Target, a bacterial sugar phosphate isomerase/epimerase: MENRRTFLKKSLVGATAMALLPQAMQAARIKTQGVQLYTVRSDMDKDPTATLQKVAAIGYKEVELAGYREGKFYGKTPAEFRKLLGDNGLKAISGHVSTAVLKNGLNEMIEASATIGQKFIVCPFTAPQERKSLDDFKTLVELFSKTGEACKKAGIQFAYHNHAFEFDLVEGQMLFDYLLQNIPNDLMTMEMDIFWTVKAGQDPVAYFEKYPNRFALWHVKDMDKTEKKEFTEVGQGVIDFKKIFQNAGKAGMKHFFVEQDVCKRPPLESIKMSFDYLKKLKY

Starting design, an 89-residue minibinder: QDDPYDEEASYLAMRFYMAMDRGDAEEAQRFFEKVLKRQRKQAREMLENLVEFLKDKAKDRELVREFKRALGRDLRRFLPRRLLRELFQ

In silico complex, binder last:
Amino acid sequence: MENRRTFLKKSLVGATAMALLPQAMQAARIKTQGVQLYTVRSDMDKDPTATLQKVAAIGYKEVELAGYREGKFYGKTPAEFRKLLGDNGLKAISGHVSTAVLKNGLNEMIEASATIGQKFIVCPFTAPQERKSLDDFKTLVELFSKTGEACKKAGIQFAYHNHAFEFDLVEGQMLFDYLLQNIPNDLMTMEMDIFWTVKAGQDPVAYFEKYPNRFALWHVKDMDKTEKKEFTEVGQGVIDFKKIFQNAGKAGMKHFFVEQDVCKRPPLESIKMSFDYLKKLKY
Amino acid sequence: QDDPYDEEASYLAMRFYMAMDRGDAEEAQRFFEKVLKRQRKQAREMLENLVEFLKDKAKDRELVREFKRALGRDLRRFLPRRLLRELFQ
Repeated sequence: MENRRTFLKKSLVGATAMALLPQAMQAARIKTQGVQLYTVRSDMDKDPTATLQKVAAIGYKEVELAGYREGKFYGKTPAEFRKLLGDNGLKAISGHVSTAVLKNGLNEMIEASATIGQKFIVCPFTAPQERKSLDDFKTLVELFSKTGEACKKAGIQFAYHNHAFEFDLVEGQMLFDYLLQNIPNDLMTMEMDIFWTVKAGQDPVAYFEKYPNRFALWHVKDMDKTEKKEFTEVGQGVIDFKKIFQNAGKAGMKHFFVEQDVCKRPPLESIKMSFDYLKKLKY
Repeated sequence: QDDPYDEEASYLAMRFYMAMDRGDAEEAQRFFEKVLKRQRKQAREMLENLVEFLKDKAKDRELVREFKRALGRDLRRFLPRRLLRELFQ
């Protein structure tokens, strides 16, 4: 709630106080929701056309892709996939690609991403052998900086997406902080996965304060109430998304994507539950 | 053998490691099999990394048992016994 502005004017009377009341009484609302299609990966593998129709019918307007492989998206050419998105009123904001693609197929991937109108390219993972030492961290900084330069030339932003392991200490350093400290914002932003950050024992809001304007993308992913701290639908778990969204400005958040790695029900049903919760969320 | 770059195998390996990290032994096994069909060297590397992961998680006995159930045969098939000694005692 935007309460901090309302009580300032106790000693004031008249039109100024009246002009402030409506603004102070309104909470912010989420206007546009995105979904990471990894959540519905089985449905996308079977029938991308039908699945995207259902995603759009729920009310999602933005998607993040997980199916780029060898110049295609979910088996479709960039031109074909762009048409499929347009037919459903969907925008592909970002897409996940492996470090192998960054090393061996970067220009083709950037061209394909530009063709579908993608604004971000995201590396969601580093394999264990890529992060065993500080020398490995330096190699990742070089790779991601080179990727960021190429993306920037094409008008696309590069991002890294975390899991929990980026907060493990390697020679006294966390990979998460190391990347933020050694790669400037114009070459790499972060896609913070809220679930994995909390699972690693870290506070997302503290990170937004420590590195302001560095978290342009979020995965909005909730954690259940069990001791195992497993995935659940947004709003059914323990993560205080009201507080998270209240800090979107400090983070520099531009887009977010609902995601749920494992669903105990049909995944399309899970993303509808998450959509409905976030539609009602006041922050 | 000099295996050429295989983007699909790299994608499948990423899926294996993501499943491993979240403790999903059955999904990890499924993606191991898919990588094995394409790139035996990479599949072996994945099993070596799994051994290191399980050693780091040795206190979580249920997790270790789930992975031994799902991938124990493959571990014994593809890795030398000395790497597996602590897991299969």

All structures here were predictions, and every change in binding was computed from them rather than measured.

The site was built largely from target loops, and the binder met it mainly with helix 1. Near the start of that helix, binder E7, E8 and Y11 engaged a charged target loop carrying R69 and E70. In the middle, binder M14, Y17 and M18 gathered around target F125, and farther along, binder R22 lay against target W196 and F231. Helix 3 touched target P128 and Q129, while helix 4 reached target K228. Each mutant was made from, and compared with, the best design so far, called the parent sequence.

## Mutant 1: E8G and M18L

With E8G and M18L, both in helix 1, predicted affinity fell, and neither edit was kept. Glycine gave up the salt bridge from binder E8 to target R69. Leucine stayed against target F125 but exchanged the methionine's contact with Y38 for one with H163. Losing a charge pair and placing flexible glycine in a helix were plausible costs, though the two edits could not be judged separately.

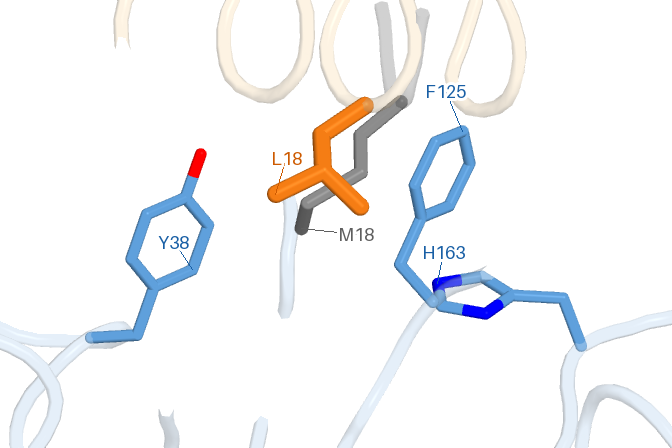
M18L, with the old side chain in gray, the new one in orange, and target Y38, F125 and H163 in blue. Throughout, dashed lines are the polar contacts of just the one model drawn; only those that persist from model to model count as bonds in the text.

## Mutant 2: E27R

The helix 2 edit E27R ranked far lower and was dropped. The glutamate had only grazed target Y38 and R41, whereas arginine brought a positive charge close to R41. Elsewhere, binder E7 lost its hold on target E70, and binder Y11 left target R69. Repulsion at the rim may therefore have disturbed the seating of helix 1.

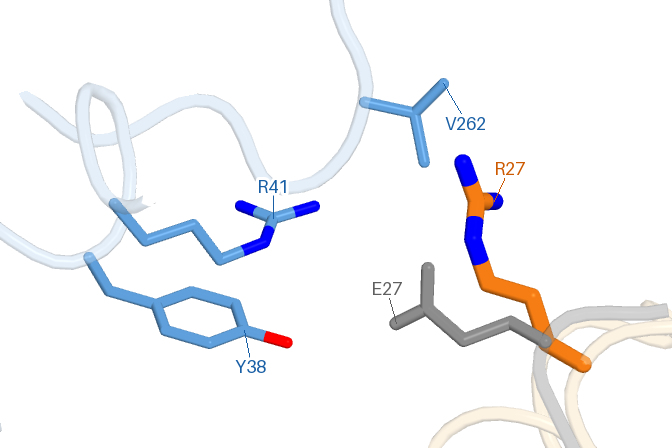
E27R beside target Y38, R41 and V262.

## Mutant 3: E8D and D21E

Together, E8D and D21E were expected to hurt binding, so the parent sequence stood. The shorter D8 kept the salt bridge to target R69 but sat near the negative charge of target E70. At the other end of helix 1, D21 had skimmed target H163, F165 and W196, and the longer E21 settled against F165. The new repulsion offered the likelier explanation, although neither edit was tested alone.

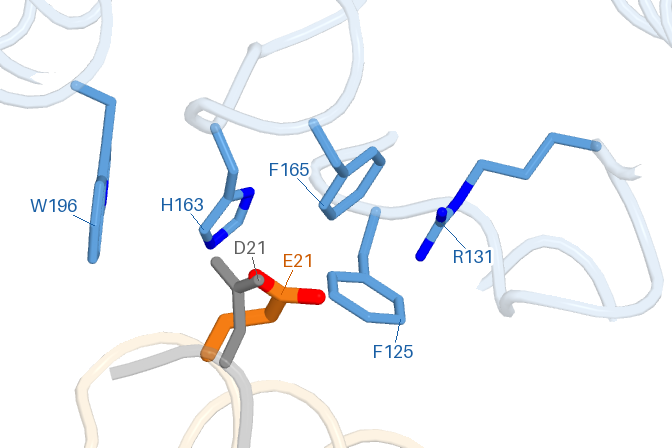
D21E among target F125, R131, H163, F165 and W196.

## Mutant 4: D56K

Predicted affinity rose with D56K in helix 3, and this mutant became the parent sequence. The aspartate had no lasting partner, while lysine just reached target D168. Replacing a negative charge with a positive one near an acidic residue may have improved the electrostatics. The contacts explained this only weakly, since binder E7 also lost its hydrogen bond to the target E70 backbone and binder R22 slipped off target W196.

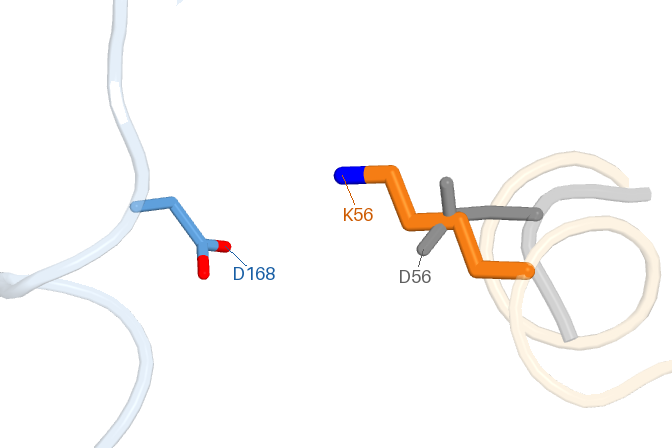
D56K and target D168.

## Mutant 5: S10N

S10N, in helix 1, ranked lower and was not carried forward. Serine had only brushed target A100, and the larger asparagine rested against it. Hydrogen bonds also appeared from binder E7 to the target E70 backbone and from binder Y11 to target R69. These gains left the outcome unexplained, a reminder that added contacts need not improve a design.

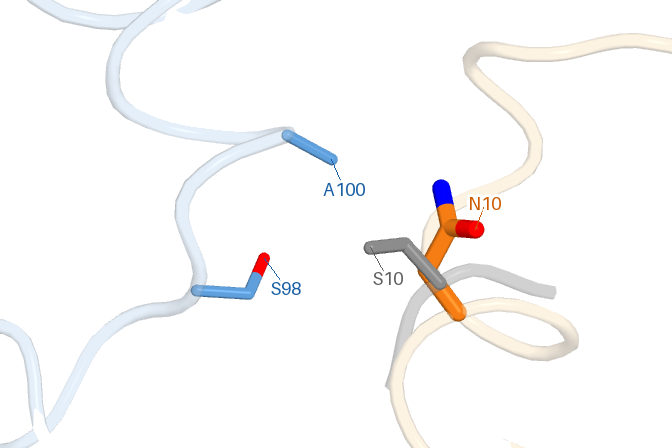
S10N next to target S98 and A100.

## Mutant 6: R15Y

The helix 1 edit R15Y was expected to help, and it joined D56K in the parent sequence. Arginine had leaned on target Y38 and hydrogen-bonded to it, but had also held a positive charge near target R41. Tyrosine gave up that bond and kept the packing with a neutral ring, so relief of repulsion was a reasonable explanation. Binder S10 also gained a hydrogen bond to target S98, and binder E7 and Y11 bonded to the target backbone at E70 and Y68, respectively.

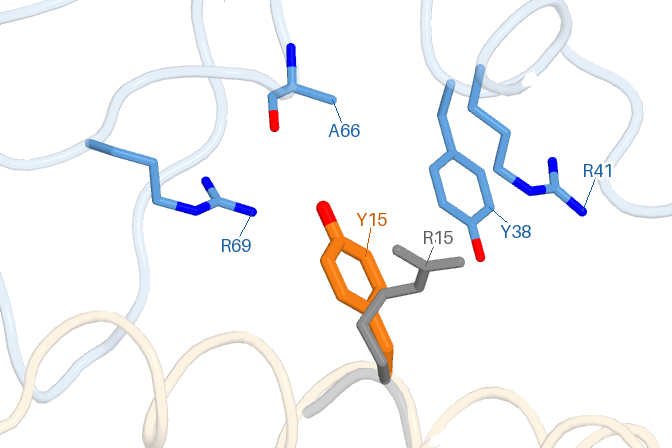
R15Y with target Y38, R41, A66 and R69.

## Mutant 7: E62S

E62S left predicted affinity about level and was not adopted. In helix 4, E62 had formed a salt bridge with target K228, and serine found no regular partner. The bridge apparently contributed little, as often happens when water competes for both charges.

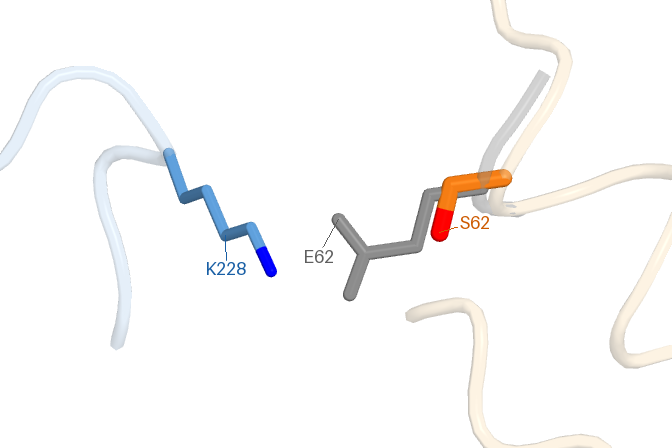
E62S opposite target K228.

## Mutant 8: M14Y

Predicted affinity fell with M14Y, in the middle of helix 1, so methionine stayed. Tyrosine retained the contacts with target P124 and F125 and extended to H163. However, binder Y11 lost its hydrogen bond to the target Y68 backbone, and binder Y17 parted from target A127. A rigid ring may have fitted here only by displacing its neighbours, where flexible methionine could adapt to the surface.

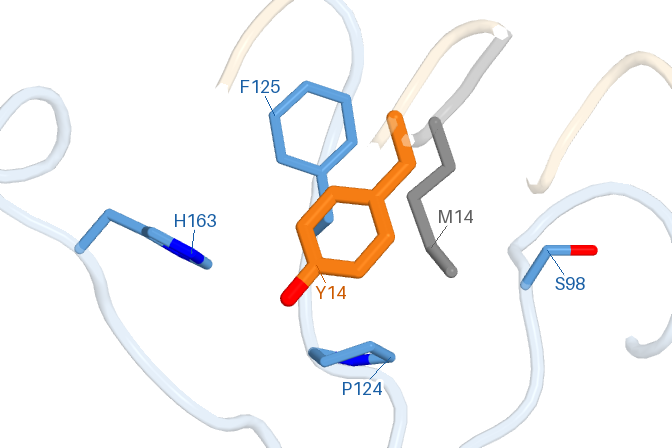
M14Y among target S98, P124, F125 and H163.

## Mutant 9: S10D and D21E

The pair S10D and D21E ranked higher, and both edits entered the parent sequence. Binder position 10 traded a hydrogen bond to target S98 for packing against target A100. D21 had made only glancing contact with target F125, F165 and W196, whereas E21 lay against F125 and F165, probably because its extra methylene gave it more reach.

Neither edit could take the credit alone. D21E had also appeared in lower-ranked mutant 3, and asparagine at position 10 had contacted target A100 without predicted benefit.

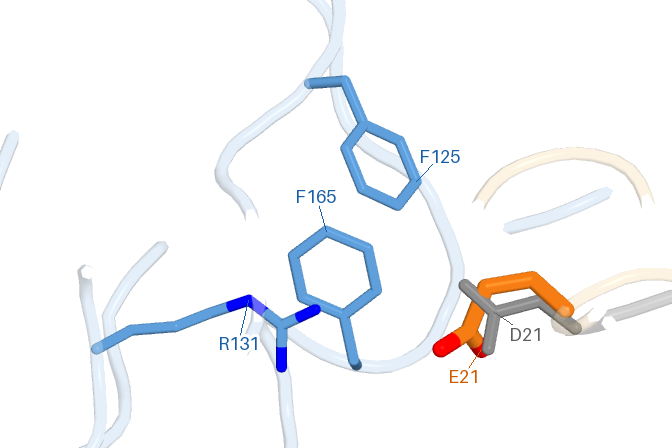
D21E beside target F125, R131 and F165.

## Mutant 10: Y11F and P80V

When Y11F was combined with P80V, predicted affinity fell sharply, and both were discarded. In helix 1, Y11 had spanned target R69, V97, S98 and V101, but phenylalanine touched only G67 and R69. Binder M14 also lost target F125, and binder Y17 lost target A127. The tyrosine hydroxyl may have helped to position the ring. Binder position 80, in a loop, had no persistent target contact with either residue, but removing its proline could have affected the fold.

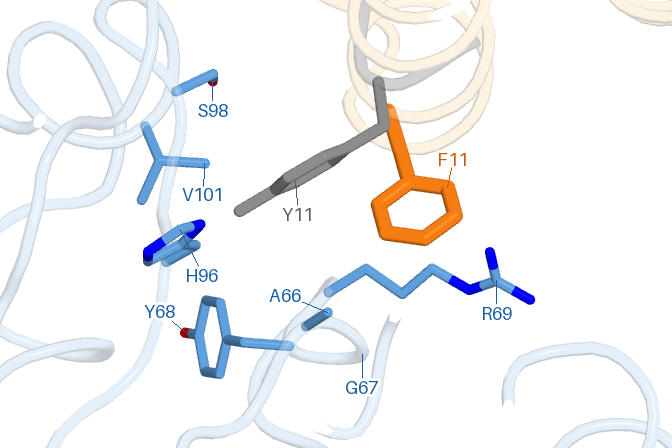
Y11F surrounded by target residues including G67, R69, S98 and V101.

## Mutant 11: D2E

D2E ranked about level with the parent sequence, which was retained. Neither acid engaged the target from this loop at the binder's N-terminus, and the edit preserved the charge, so the interface presumably had little to respond to.

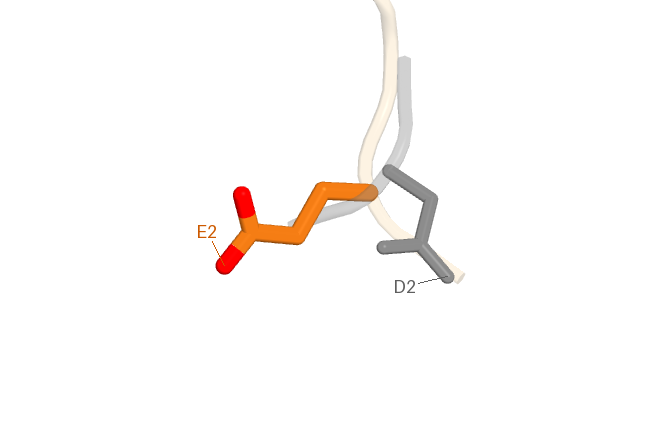
D2E, with no target residue near enough to draw.

## Mutant 12: Q29E

The helix 2 edit Q29E was expected to make little difference and was set aside. Neither side chain held a contact with the target. Binder E8 gained packing against target R69 while binder Y11 drew away from target S98 and V101, shifts that had no clear net effect.

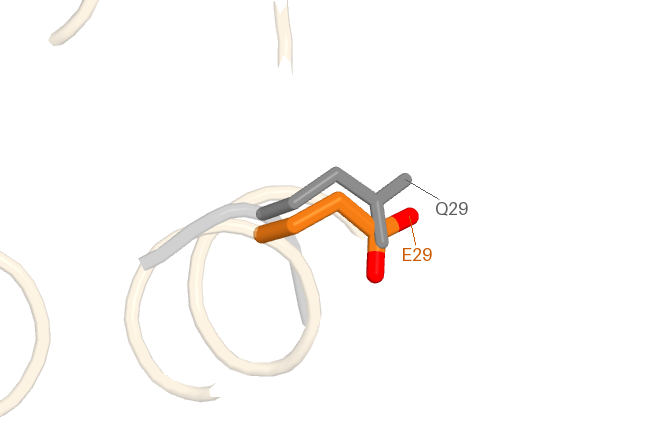
Q29E, with no target residue within drawing range.

## Mutant 13: Y5F and E8K

The mutant carrying Y5F and E8K ranked far lower and went no further. In the loop before helix 1, Y5 had covered target A100 and N104, and phenylalanine kept only N104. Lysine at position 8 abolished the salt bridge to target R69 and found no replacement, and binder Y11 lost target S98 and V101. Reversing a charge that had faced arginine was the obvious suspect, although Y5F could have shared the cost.

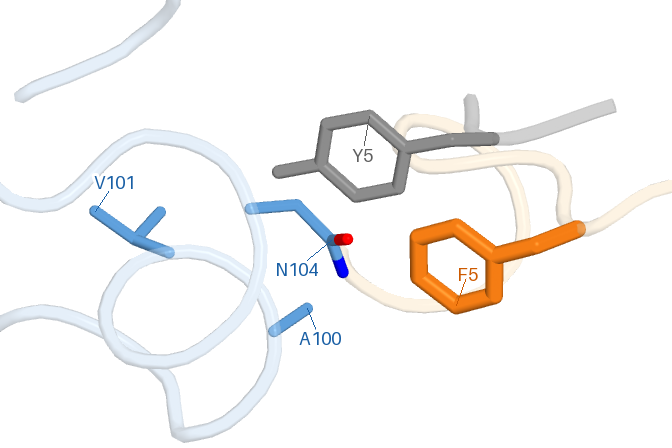
Y5F with target A100, V101 and N104.

## Mutant 14: L75G

L75G, in helix 4, was expected to hurt, and leucine was kept. Neither residue made lasting contact with the target, yet the interface shifted. Among other changes, binder D6 approached the like charge of target E70, and binder Y11 left target S98 and V101 while bonding to the target A66 backbone. Glycine favors helices poorly and has no side chain to pack, so the effect probably passed through the binder's own fold.

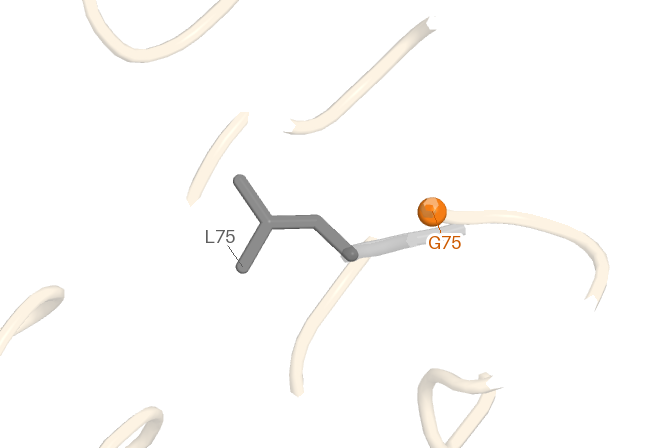
L75G, with the old binder laid onto the new pose and no target residue close enough to show.

## Mutant 15: M14F

M14F sent predicted affinity steeply down and was rejected. Methionine had nestled against target S98, P124 and F125, but phenylalanine kept only P124. Binder Y11 lost target S98 and V101, binder Y17 lost target P128, and binder K56 came near the positive target R131. New hydrogen bonds from binder D10 and E45 evidently did not compensate. Taken with M14Y, this suggested that the spot suited a slender, flexible side chain better than an aromatic ring.

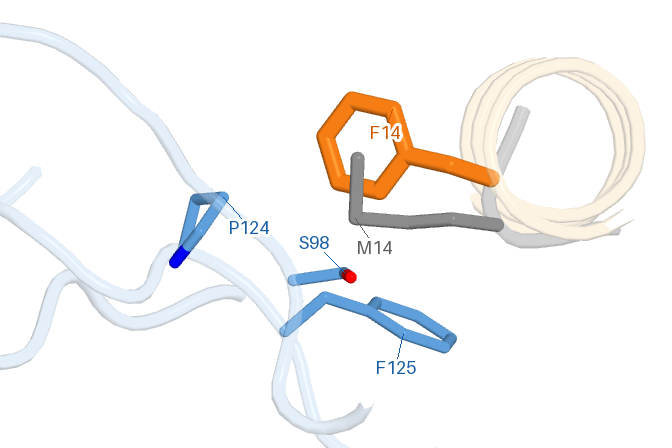
M14F facing target S98, P124 and F125.

## Mutant 16: E62W

With E62W, the ranking was essentially unchanged, and the parent sequence stood. Tryptophan lay against target K228 in place of the glutamate's salt bridge. Since an acid, a small polar residue and a large aromatic one all fared alike, this helix 4 position seemed to bear little of the load.

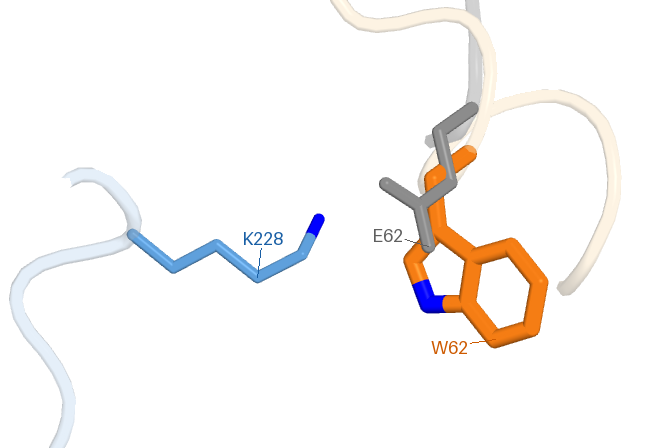
E62W alongside target K228.

## Mutant 17: E8V

E8V ranked far lower and was not kept. Valine could not replace the salt bridge to target R69, and the mutant could not be placed reliably on the target, so its contacts were unknown. As the only lone edit at binder position 8, it gave the clearest evidence for glutamate there. The lost charge was a likely cause, perhaps compounded by valine's poor fit to a helix.

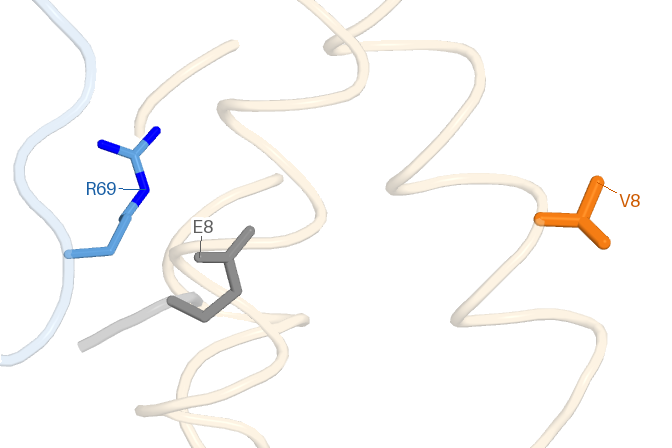
E8V and target R69, with the mutant laid onto the earlier design's pose.

## The final design

The best design was mutant 9, which carried S10D, R15Y, D21E and D56K. It ranked far higher than the start, and its interface was predicted with confidence.

Final sequence: QDDPYDEEADYLAMYFYMAMERGDAEEAQRFFEKVLKRQRKQAREMLENLVEFLKKKAKDRELVREFKRALGRDLRRFLPRRLLRELFQ

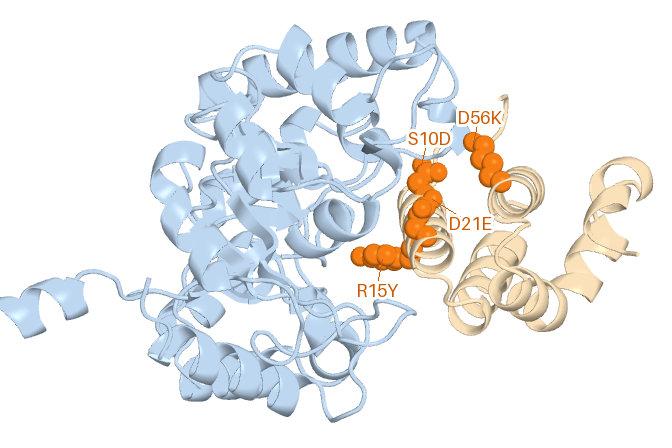
The whole final complex, with the target in pale blue, the binder in pale orange and the side chains that differ from the start as orange spheres.

The predictions favored an interface carried by binder helix 1. At position 8 they favored glutamate, paired with target R69, and every mutant that replaced it ranked lower, even the one with aspartate. At position 14 they preferred flexible methionine against target S98, P124 and F125, and at position 15 a neutral tyrosine against target Y38. Binder Y11, spanning target R69 and the stretch from V97 to V101, also appeared important, though it was never edited alone. Binder Y17 and M18 completed the nonpolar cover around target F125.

Around that core, the predictions favored binder D10 and E21 as a pair, the first against target A100 and the second against target F125 and F165, along with lysine at binder position 56 near target D168. Binder positions 2, 29 and 62 tolerated the edits tried. The predictions argued against replacing binder E8, putting an aromatic ring at position 14 or asparagine at 10, placing arginine near target R41 from binder position 15 or 27, and exchanging binder L75 for glycine.